# Fitting a helical minibinder to a polar site on an acetyltransferase

A surface rich in charged and amide side chains is awkward to bind. Water already satisfies these groups, so a binder must replace the hydrogen bonds it displaces while making use of what little nonpolar surface is exposed. This site on a GCN5-related N-acetyltransferase from Pseudomonadota poses that problem, with a small hydrophobic patch set among carboxylates and glutamine-rich loops.

Target sequence: MLKPFVPAVAEWQRDEYLLSSDPQKIDIAWVHGQISEHSYWAQGQTLEMTERSLAASMTFGIYYQQQQVGFGRLITDYSRFAYLSDVMIDAAHRGKGLGRWFAASIIHHPELKTIKRWMLATDDAHDVYRRAGWKPVAQPERLMEFIPTPPEDRTP

Starting minibinder, 70 residues long: SYDDVIRRRMRDARRFIRKNPKDKSSIYRYVQYAFKRLLRNAKNMGVSPKNPVLKEGKKLFKRLLKKYKQ

Here is the predicted structure of the unmutated complex.
Amino acid sequence: MLKPFVPAVAEWQRDEYLLSSDPQKIDIAWVHGQISEHSYWAQGQTLEMTERSLAASMTFGIYYQQQQVGFGRLITDYSRFAYLSDVMIDAAHRGKGLGRWFAASIIHHPELKTIKRWMLATDDAHDVYRRAGWKPVAQPERLMEFIPTPPEDRTP
Amino acid sequence: SYDDVIRRRMRDARRFIRKNPKDKSSIYRYVQYAFKRLLRNAKNMGVSPKNPVLKEGKKLFKRLLKKYKQ
Repeated sequence: MLKPFVPAVAEWQRDEYLLSSDPQKIDIAWVHGQISEHSYWAQGQTLEMTERSLAASMTFGIYYQQQQVGFGRLITDYSRFAYLSDVMIDAAHRGKGLGRWFAASIIHHPELKTIKRWMLATDDAHDVYRRAGWKPVAQPERLMEFIPTPPEDRTP
Repeated sequence: SYDDVIRRRMRDARRFIRKNPKDKSSIYRYVQYAFKRLLRNAKNMGVSPKNPVLKEGKKLFKRLLKKYKQ
């Protein structure tokens, strides 16, 4: 029978900030608030949807004096592929290089070394990720998407 | 200060309730998550149990847990 893979916790320190993959440190109420307020495509996201997403993801938090001030999650099989989603830095802590630090650090997680491709989508943070070693997709024509019509937007 | 963090968490809980007034199950879980984090952070930061802002926060969250318990 297949056993779920439970990755070991990895942590990085930068000045007074801790970056940690420990799921027990995640402030779910804070994360839900950030997702529902700062992601226009996630408008109307319920707490249940946040709970489901986080439970199915490898989560990372950034902490300052024990308070969560950053978040990101990987949709991943831990083996070959990771999609980085919902990267958020608390407004009071922006402009300090935390996003770059996050993006540069997580690709070196010791239990994710076999991943062949890390992906993300961003509207306005390309430079942050480029400075962390990420690059535009070399062959974007090989990617296909299906965009369902949301139930709330369907004509009755 | 950590007092400001406590006050912000109290405001965020009230805001969540205002935005989701009929979803009592979600309110209860939200308050549980927020309160658990508040207590853990206060312990780790060495906040005195006698701190009046922490006492105020505990009182609010305990009242909300009782009010919305399913």

All structures and binding effects here are computed, and none comes from experiment.

The binder meets the site with two helices. Its Phe16, Ser26, Tyr30 and Tyr33 cover the target's helical patch of Ile28, Ala29, His32 and Leu47, while its Arg9, Arg15 and Arg29 pair with target Asp27, Glu37 and Glu51, respectively. The later turns of its second helix run past the target loops at Gln24–Asp27 and Gln65–Gln66. Each round makes mutations in the binder and is compared with the working design, the best one up to that point.

## Loop contacts and the acidic rim

Round 1 combines A34Y and R40F on the second helix. Ala34 grazes target Ala29, and Arg40 hydrogen-bonds to the backbone of target Gln24, near the like charge of target Lys25. The variant ranks far worse and is dropped. It has no reliable modelled pose, so any explanation is an inference: tyrosine may crowd position 34, and phenylalanine cannot supply the arginine's hydrogen bond.

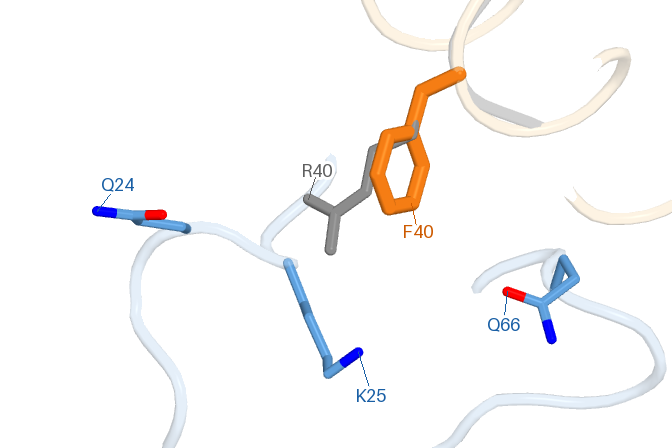
R40F is laid onto the earlier design's pose near target Gln24, Lys25 and Gln66, with the old side chain gray, the new one orange and target residues blue. Each close-up shows one of several predicted models, with close polar atoms joined by dashes; the text counts only contacts that most of the models share.

Round 2 moves to the first helix with R15H and K19F. Arg15 forms a salt bridge with target Glu37, which Lys19 only just reaches. Predicted affinity is much lower, and the starting design stays. The variant cannot be placed with confidence, perhaps because a mostly neutral histidine and a phenylalanine leave that carboxylate without a positive partner.

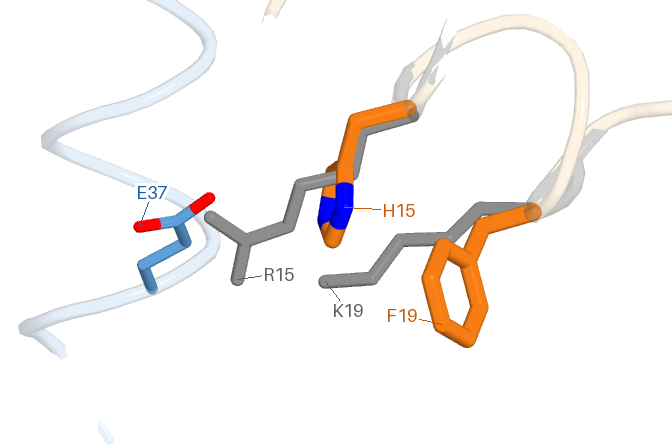
K19F and R15H are overlaid on the earlier pose beside target Glu37.

Round 3 makes R15K, Y30E and R40K. The two arginines engage target Glu37 and the Gln24 backbone, and Tyr30 rests against target Ala29. The predicted effect is strongly negative, with no dependable pose. Both lysines conserve charge, although they lack arginine's broad hydrogen-bonding group. Glutamate replaces an aromatic ring with a negative charge near an already acidic surface, which makes it a plausible but unproven culprit.

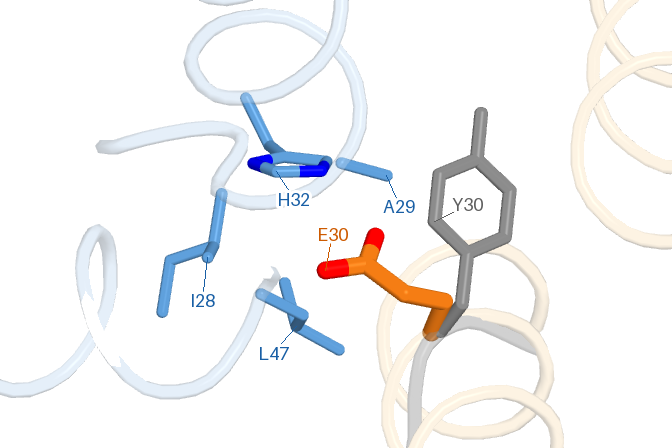
Y30E is placed on the earlier pose among target Ile28, Ala29, His32 and Leu47.

Round 4 brings together R8K, R9I and A34S. Arg8 has no lasting contact with the target, Arg9 pairs with target Asp27, and Ala34 lies at the edge of target Ala29. This variant ranks better and becomes the working design.

Neither Lys8 nor Ile9 holds a target contact, and Ser34 still only brushes target Ala29. Elsewhere, binder Arg37 gains a salt bridge with target Asp27 and binder Tyr30 extends its packing to target His32 and Leu47, while binder Met45 leaves target Gln65 and Gln66. This rearrangement may offset the lost Arg9 bridge, but no single mutation can take the credit.

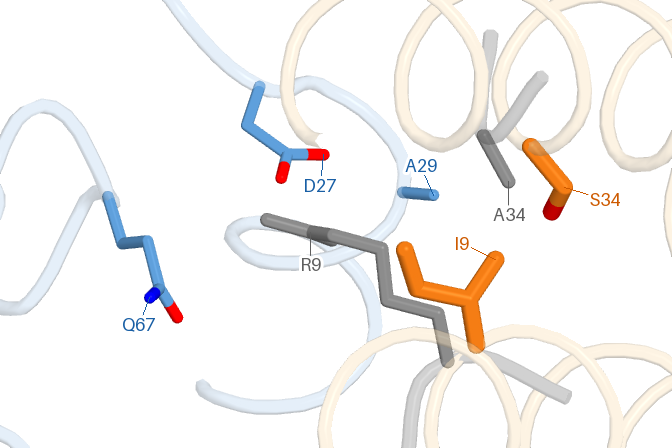
R9I and A34S are shown with target Asp27, Ala29 and Gln67.

## Beside the glutamine loop

Round 5 tests N44G alone, late in the second helix, where Asn44 lies against target Gln66 and hydrogen-bonds to it. Predicted affinity is much higher, and the mutation is carried forward.

Gly44 scarcely meets target Gln65 and Gln66. Binder Arg40, however, now lies against target Tyr63 and bonds to the Gln66 backbone, despite coming close to target Lys25. Removing the asparagine side chain may let the helix settle more favorably against the loop. An exposed hydrogen bond can be worth little, because water offers both partners much the same interaction.

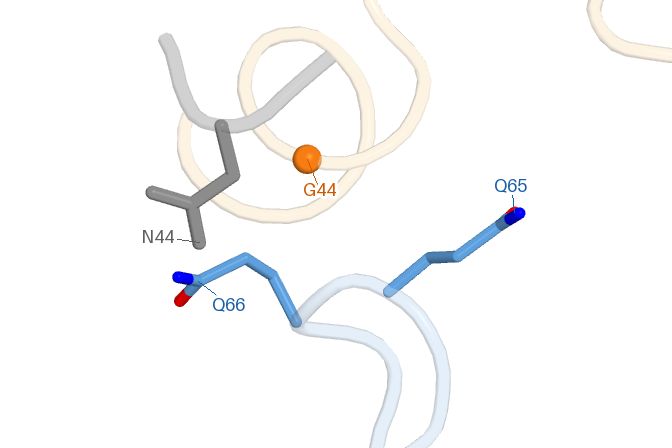
N44G is shown next to target Gln65 and Gln66.

## The middle of the second helix

Round 6 combines R29L, K36E and R37K. Arg29 lies along target Glu51 and pairs with its charge, Lys36 skims target Gln24, and Arg37 bridges to target Asp27 while touching target Trp30. The set is predicted to be very harmful and yields no trustworthy pose. Losing a salt bridge and reversing a positive charge probably suit this acidic site poorly, though their shares cannot be separated.

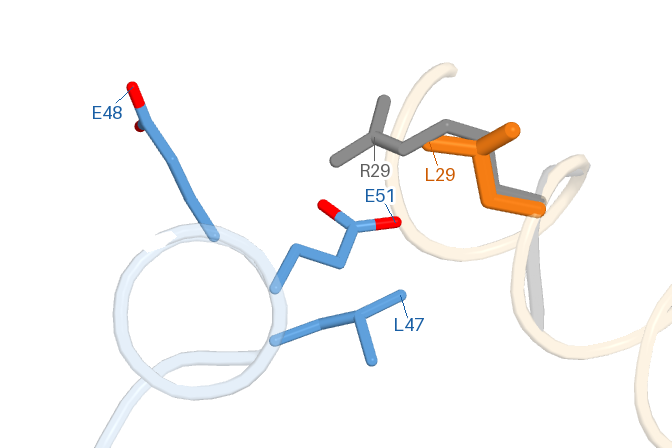
R29L is superimposed on the earlier pose near target Leu47, Glu48 and Glu51.

Round 7 makes V31S at a position with no persistent target contact. The mutation is predicted to be harmless, ranking about level, and the working design keeps valine. Serine does not engage the target either, which likely explains the indifference.

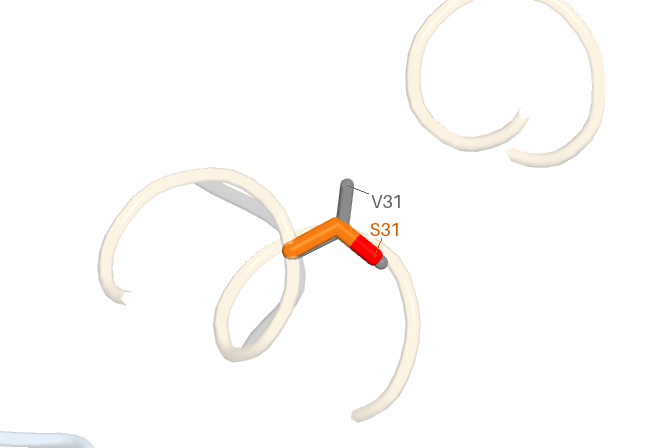
V31S is shown with no target residue near enough to draw.

Round 8 pairs R29V with S34N, changing the partner of target Glu51 and the small residue beside target Ala29. The pair ranks far worse, and its placement is uncertain. Valine cannot form the salt bridge and is less comfortable in a helix than arginine, while asparagine may be too large for position 34.

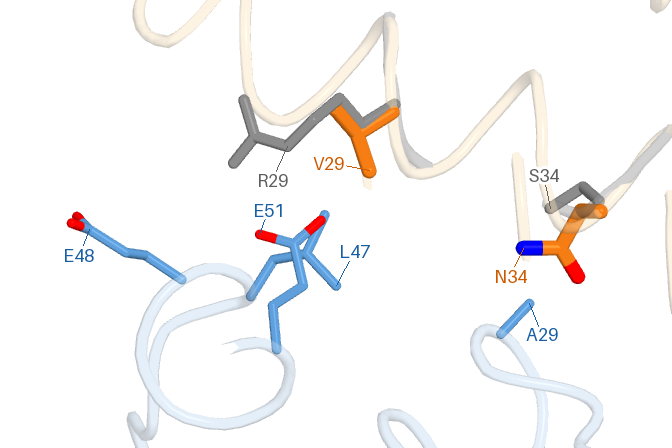
R29V and S34N are laid onto the earlier pose with target Ala29, Leu47, Glu48 and Glu51.

Round 9 introduces S26I, R29H and G44T. Ser26 sits against target Leu47, Arg29 pairs with target Glu51, and Gly44 lies just within reach of the target's glutamine loop. Predicted affinity is far lower, and no convincing complex emerges. Every replacement of Arg29 so far weakens or removes its charge, a possible common cause, but the added bulk at positions 26 and 44 could also be responsible.

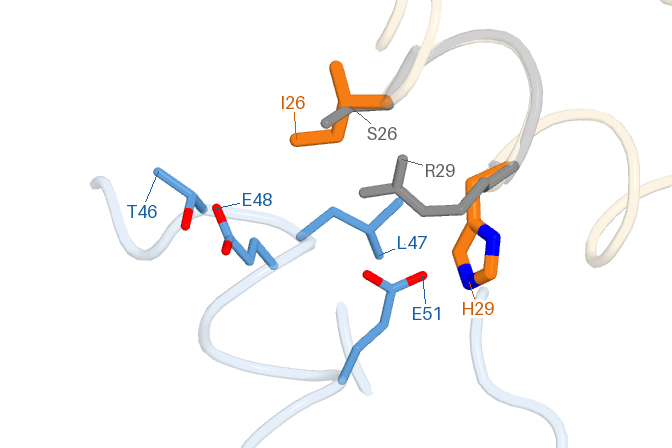
R29H and S26I are overlaid on the earlier pose near target Thr46, Leu47, Glu48 and Glu51.

## The hydrophobic patch and the loop backbones

Round 10 makes S26I, Y33V and R40T. Ser26 meets target Leu47, while Tyr33 covers target Ile28, Ala29, Leu47 and Glu51 and hydrogen-bonds to that glutamate. Arg40 bonds to the backbones of target Lys25 and Gln66 and rests against target Lys25 and Tyr63. The predicted effect is heavily negative, leaving the pose unresolved. Short, branched side chains probably cannot span the distances that tyrosine and arginine cover.

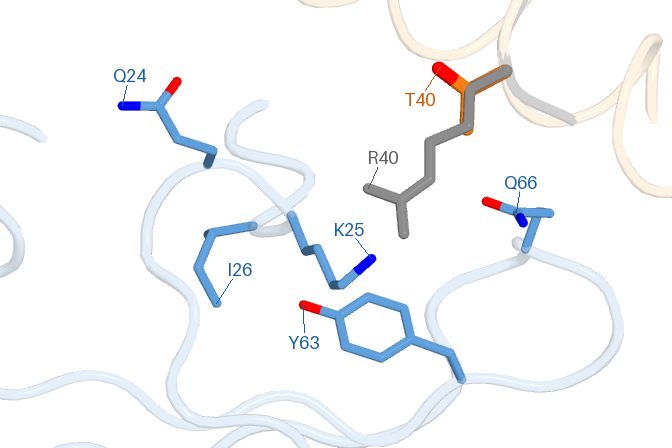
R40T is set on the earlier pose among target Gln24, Lys25, Ile26, Tyr63 and Gln66.

Round 11 applies Y33I and R40M to the same patch-covering tyrosine and backbone-binding arginine, leaving Ser26 alone. This variant also ranks far worse and lacks a reliable pose. Isoleucine and methionine offer nonpolar surface, but neither side chain donates hydrogen bonds. Hydrophobicity alone therefore seems insufficient at one or both positions.

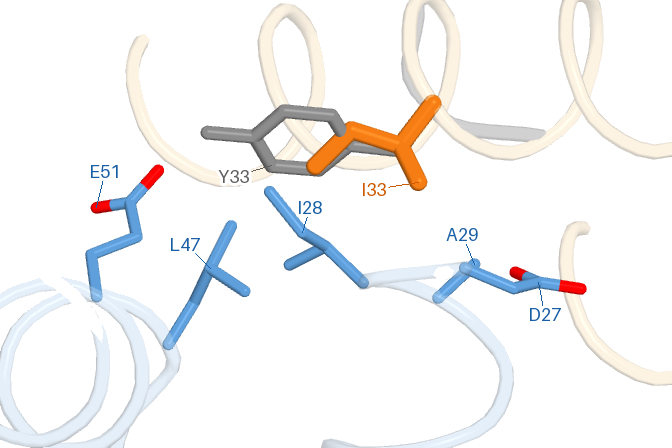
Y33I is placed on the earlier pose with target Asp27, Ile28, Ala29, Leu47 and Glu51.

## Along the target loop from Gln24 to Asp27

Round 12 tests K36S, where the lysine makes only glancing contact with target Gln24. The mutation is predicted to be very harmful, so Lys36 stays. Serine has no regular target contact, but so small a difference does not explain the result. Longer-range attraction or helix stability may be involved.

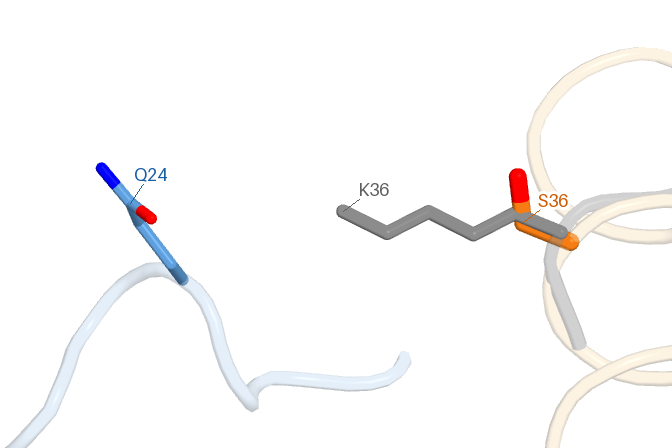
K36S is shown beside target Gln24.

Round 13 combines I9R and R37A. Ile9 makes no sustained contact, whereas Arg37 touches target Asp27 and Trp30 and forms a salt bridge with the aspartate. Predicted affinity is higher, and both mutations enter the working design.

Arg9 takes over the bridge to target Asp27, and Ala37 fits against the same residue. Binder Val5 regains target Gln67, and binder Arg40 and Asn41 bond to the backbones of target Gln24 and Gln66, respectively. In exchange, binder Tyr30 loses target His32 and Leu47, and binder Tyr33 loses target Ala29. The aspartate may be served better from the first helix with a small residue at position 37, though only the pair is tested.

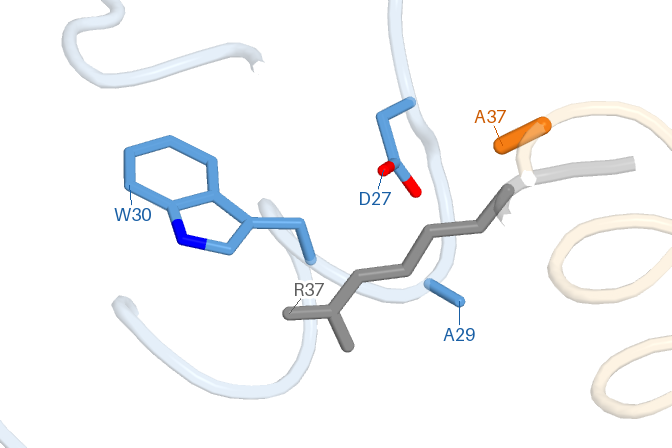
R37A is shown with target Asp27, Ala29 and Trp30.

## The end of the second helix

Round 14 makes R9M, R14K and M45N. Arg9 pairs with target Asp27, Arg14 has no stable target partner, and Met45 again lies across target Gln65 and Gln66. The variant ranks worse and is set aside. Met9 and Lys14 make no lasting contact. Asn45 touches target Gln65 and bonds to its backbone, but binder Asn41 loses its hold on target Gln66. The new hydrogen bond apparently does not repay that loss and the missing salt bridge.

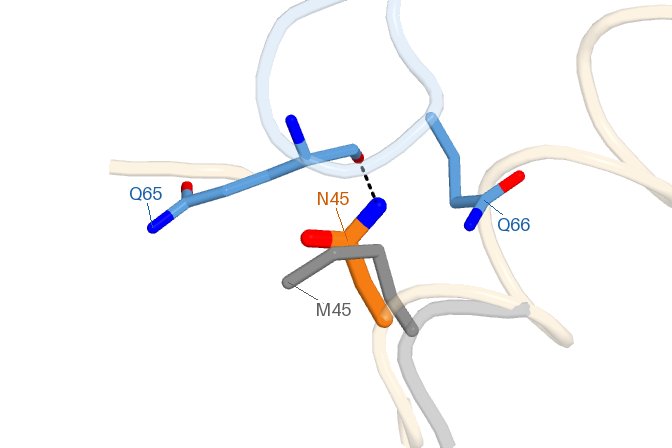
M45N is shown beside target Gln65 and Gln66.

Round 15 changes only that loop-facing methionine, with M45F. The predicted effect is large and negative. The ring reaches target Tyr64, Gln65 and Gln67, yet binder Asn41 again loses both its packing and its backbone bond with target Gln66. A rigid ring may disturb a fit that flexible methionine allows, so the working design retains Met45.

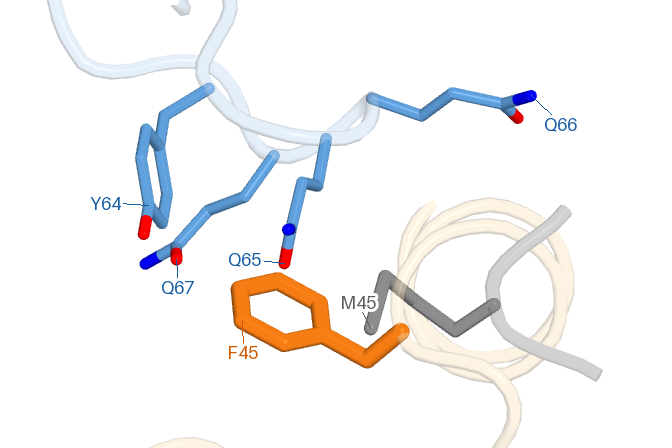
M45F is shown with target Tyr64, Gln65, Gln66 and Gln67.

## The binder's tyrosine pair

Round 16 combines Y30I and Y33F. Tyr30 contacts target Ala29, while Tyr33 lies over target Ile28, Leu47 and Glu51 and donates a hydrogen bond to the glutamate. Predicted affinity is much lower, with no well-defined pose. Phenylalanine lacks only the hydroxyl, which hints that the bond matters, but losing the ring at position 30 could equally account for the result.

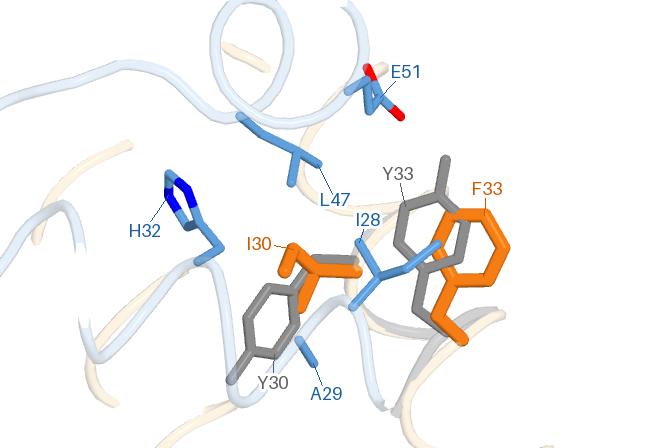
Y33F and Y30I are overlaid on the earlier pose with target Ile28, Ala29, His32, Leu47 and Glu51.

Round 17 pairs Y33K, over the same patch, with M45T, where methionine meets target Gln65 and Gln66. It ranks far worse than the working design. Lys33 touches target Ile28 and forms a salt bridge with target Glu51 but misses target Leu47, and Thr45 retains only target Gln66. Binder Arg29 shifts its packing from target Glu51 to Leu47, binder Ser26 loses that leucine, and binder Asn41 loses its backbone bond. An added charge pair seems a poor trade for these disruptions.

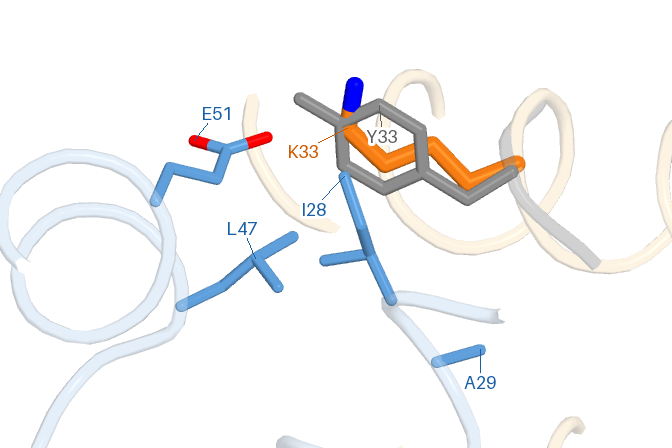
Y33K is shown among target Ile28, Ala29, Leu47 and Glu51.

## The interface as a whole

The best design is the one from round 13. It carries R8K, A34S, R37A and N44G relative to the start, ranks far better than that design, and has a confidently predicted interface.

Its sequence: SYDDVIRKRMRDARRFIRKNPKDKSSIYRYVQYSFKALLRNAKGMGVSPKNPVLKEGKKLFKRLLKKYKQ

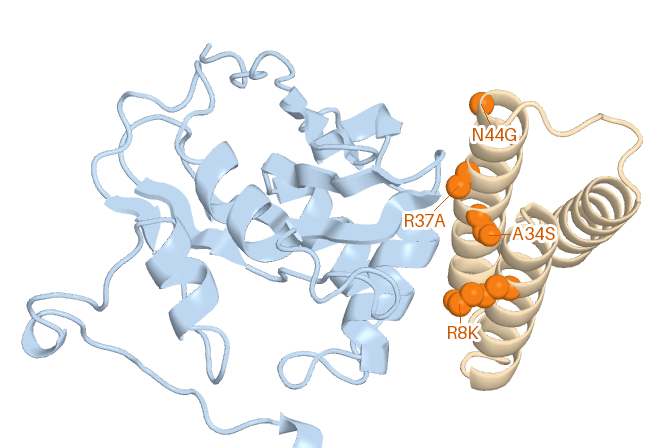
The whole final complex shows the target in pale blue and the binder in pale orange, with side chains that differ from the start as orange spheres.

The predictions favor aromatic cover for the target's helical patch, supplied by binder Tyr30 and Tyr33 alongside the untested Phe16. Around it they favor positive partners for the carboxylates: binder Arg9 for target Asp27, Arg15 and Lys19 for target Glu37, and Arg29 for target Glu51, which also accepts the Tyr33 hydrogen bond. Most of this evidence comes from combined mutations, so the pattern is firmer than any single assignment.

Along the target loops, the predictions favor binder Arg40 and Asn41 as donors to the backbone, glycine at 44, flexible methionine at 45 and lysine at 36 despite its slight contact. Small residues fit at 26 and 34, and alanine works at 37 when Arg9 is present. The changes to avoid are stripping positive charge from the rim without a replacement, trading the tyrosines for nonaromatic residues, and gaining contacts at the glutamine loop at the cost of the bond between binder Asn41 and target Gln66.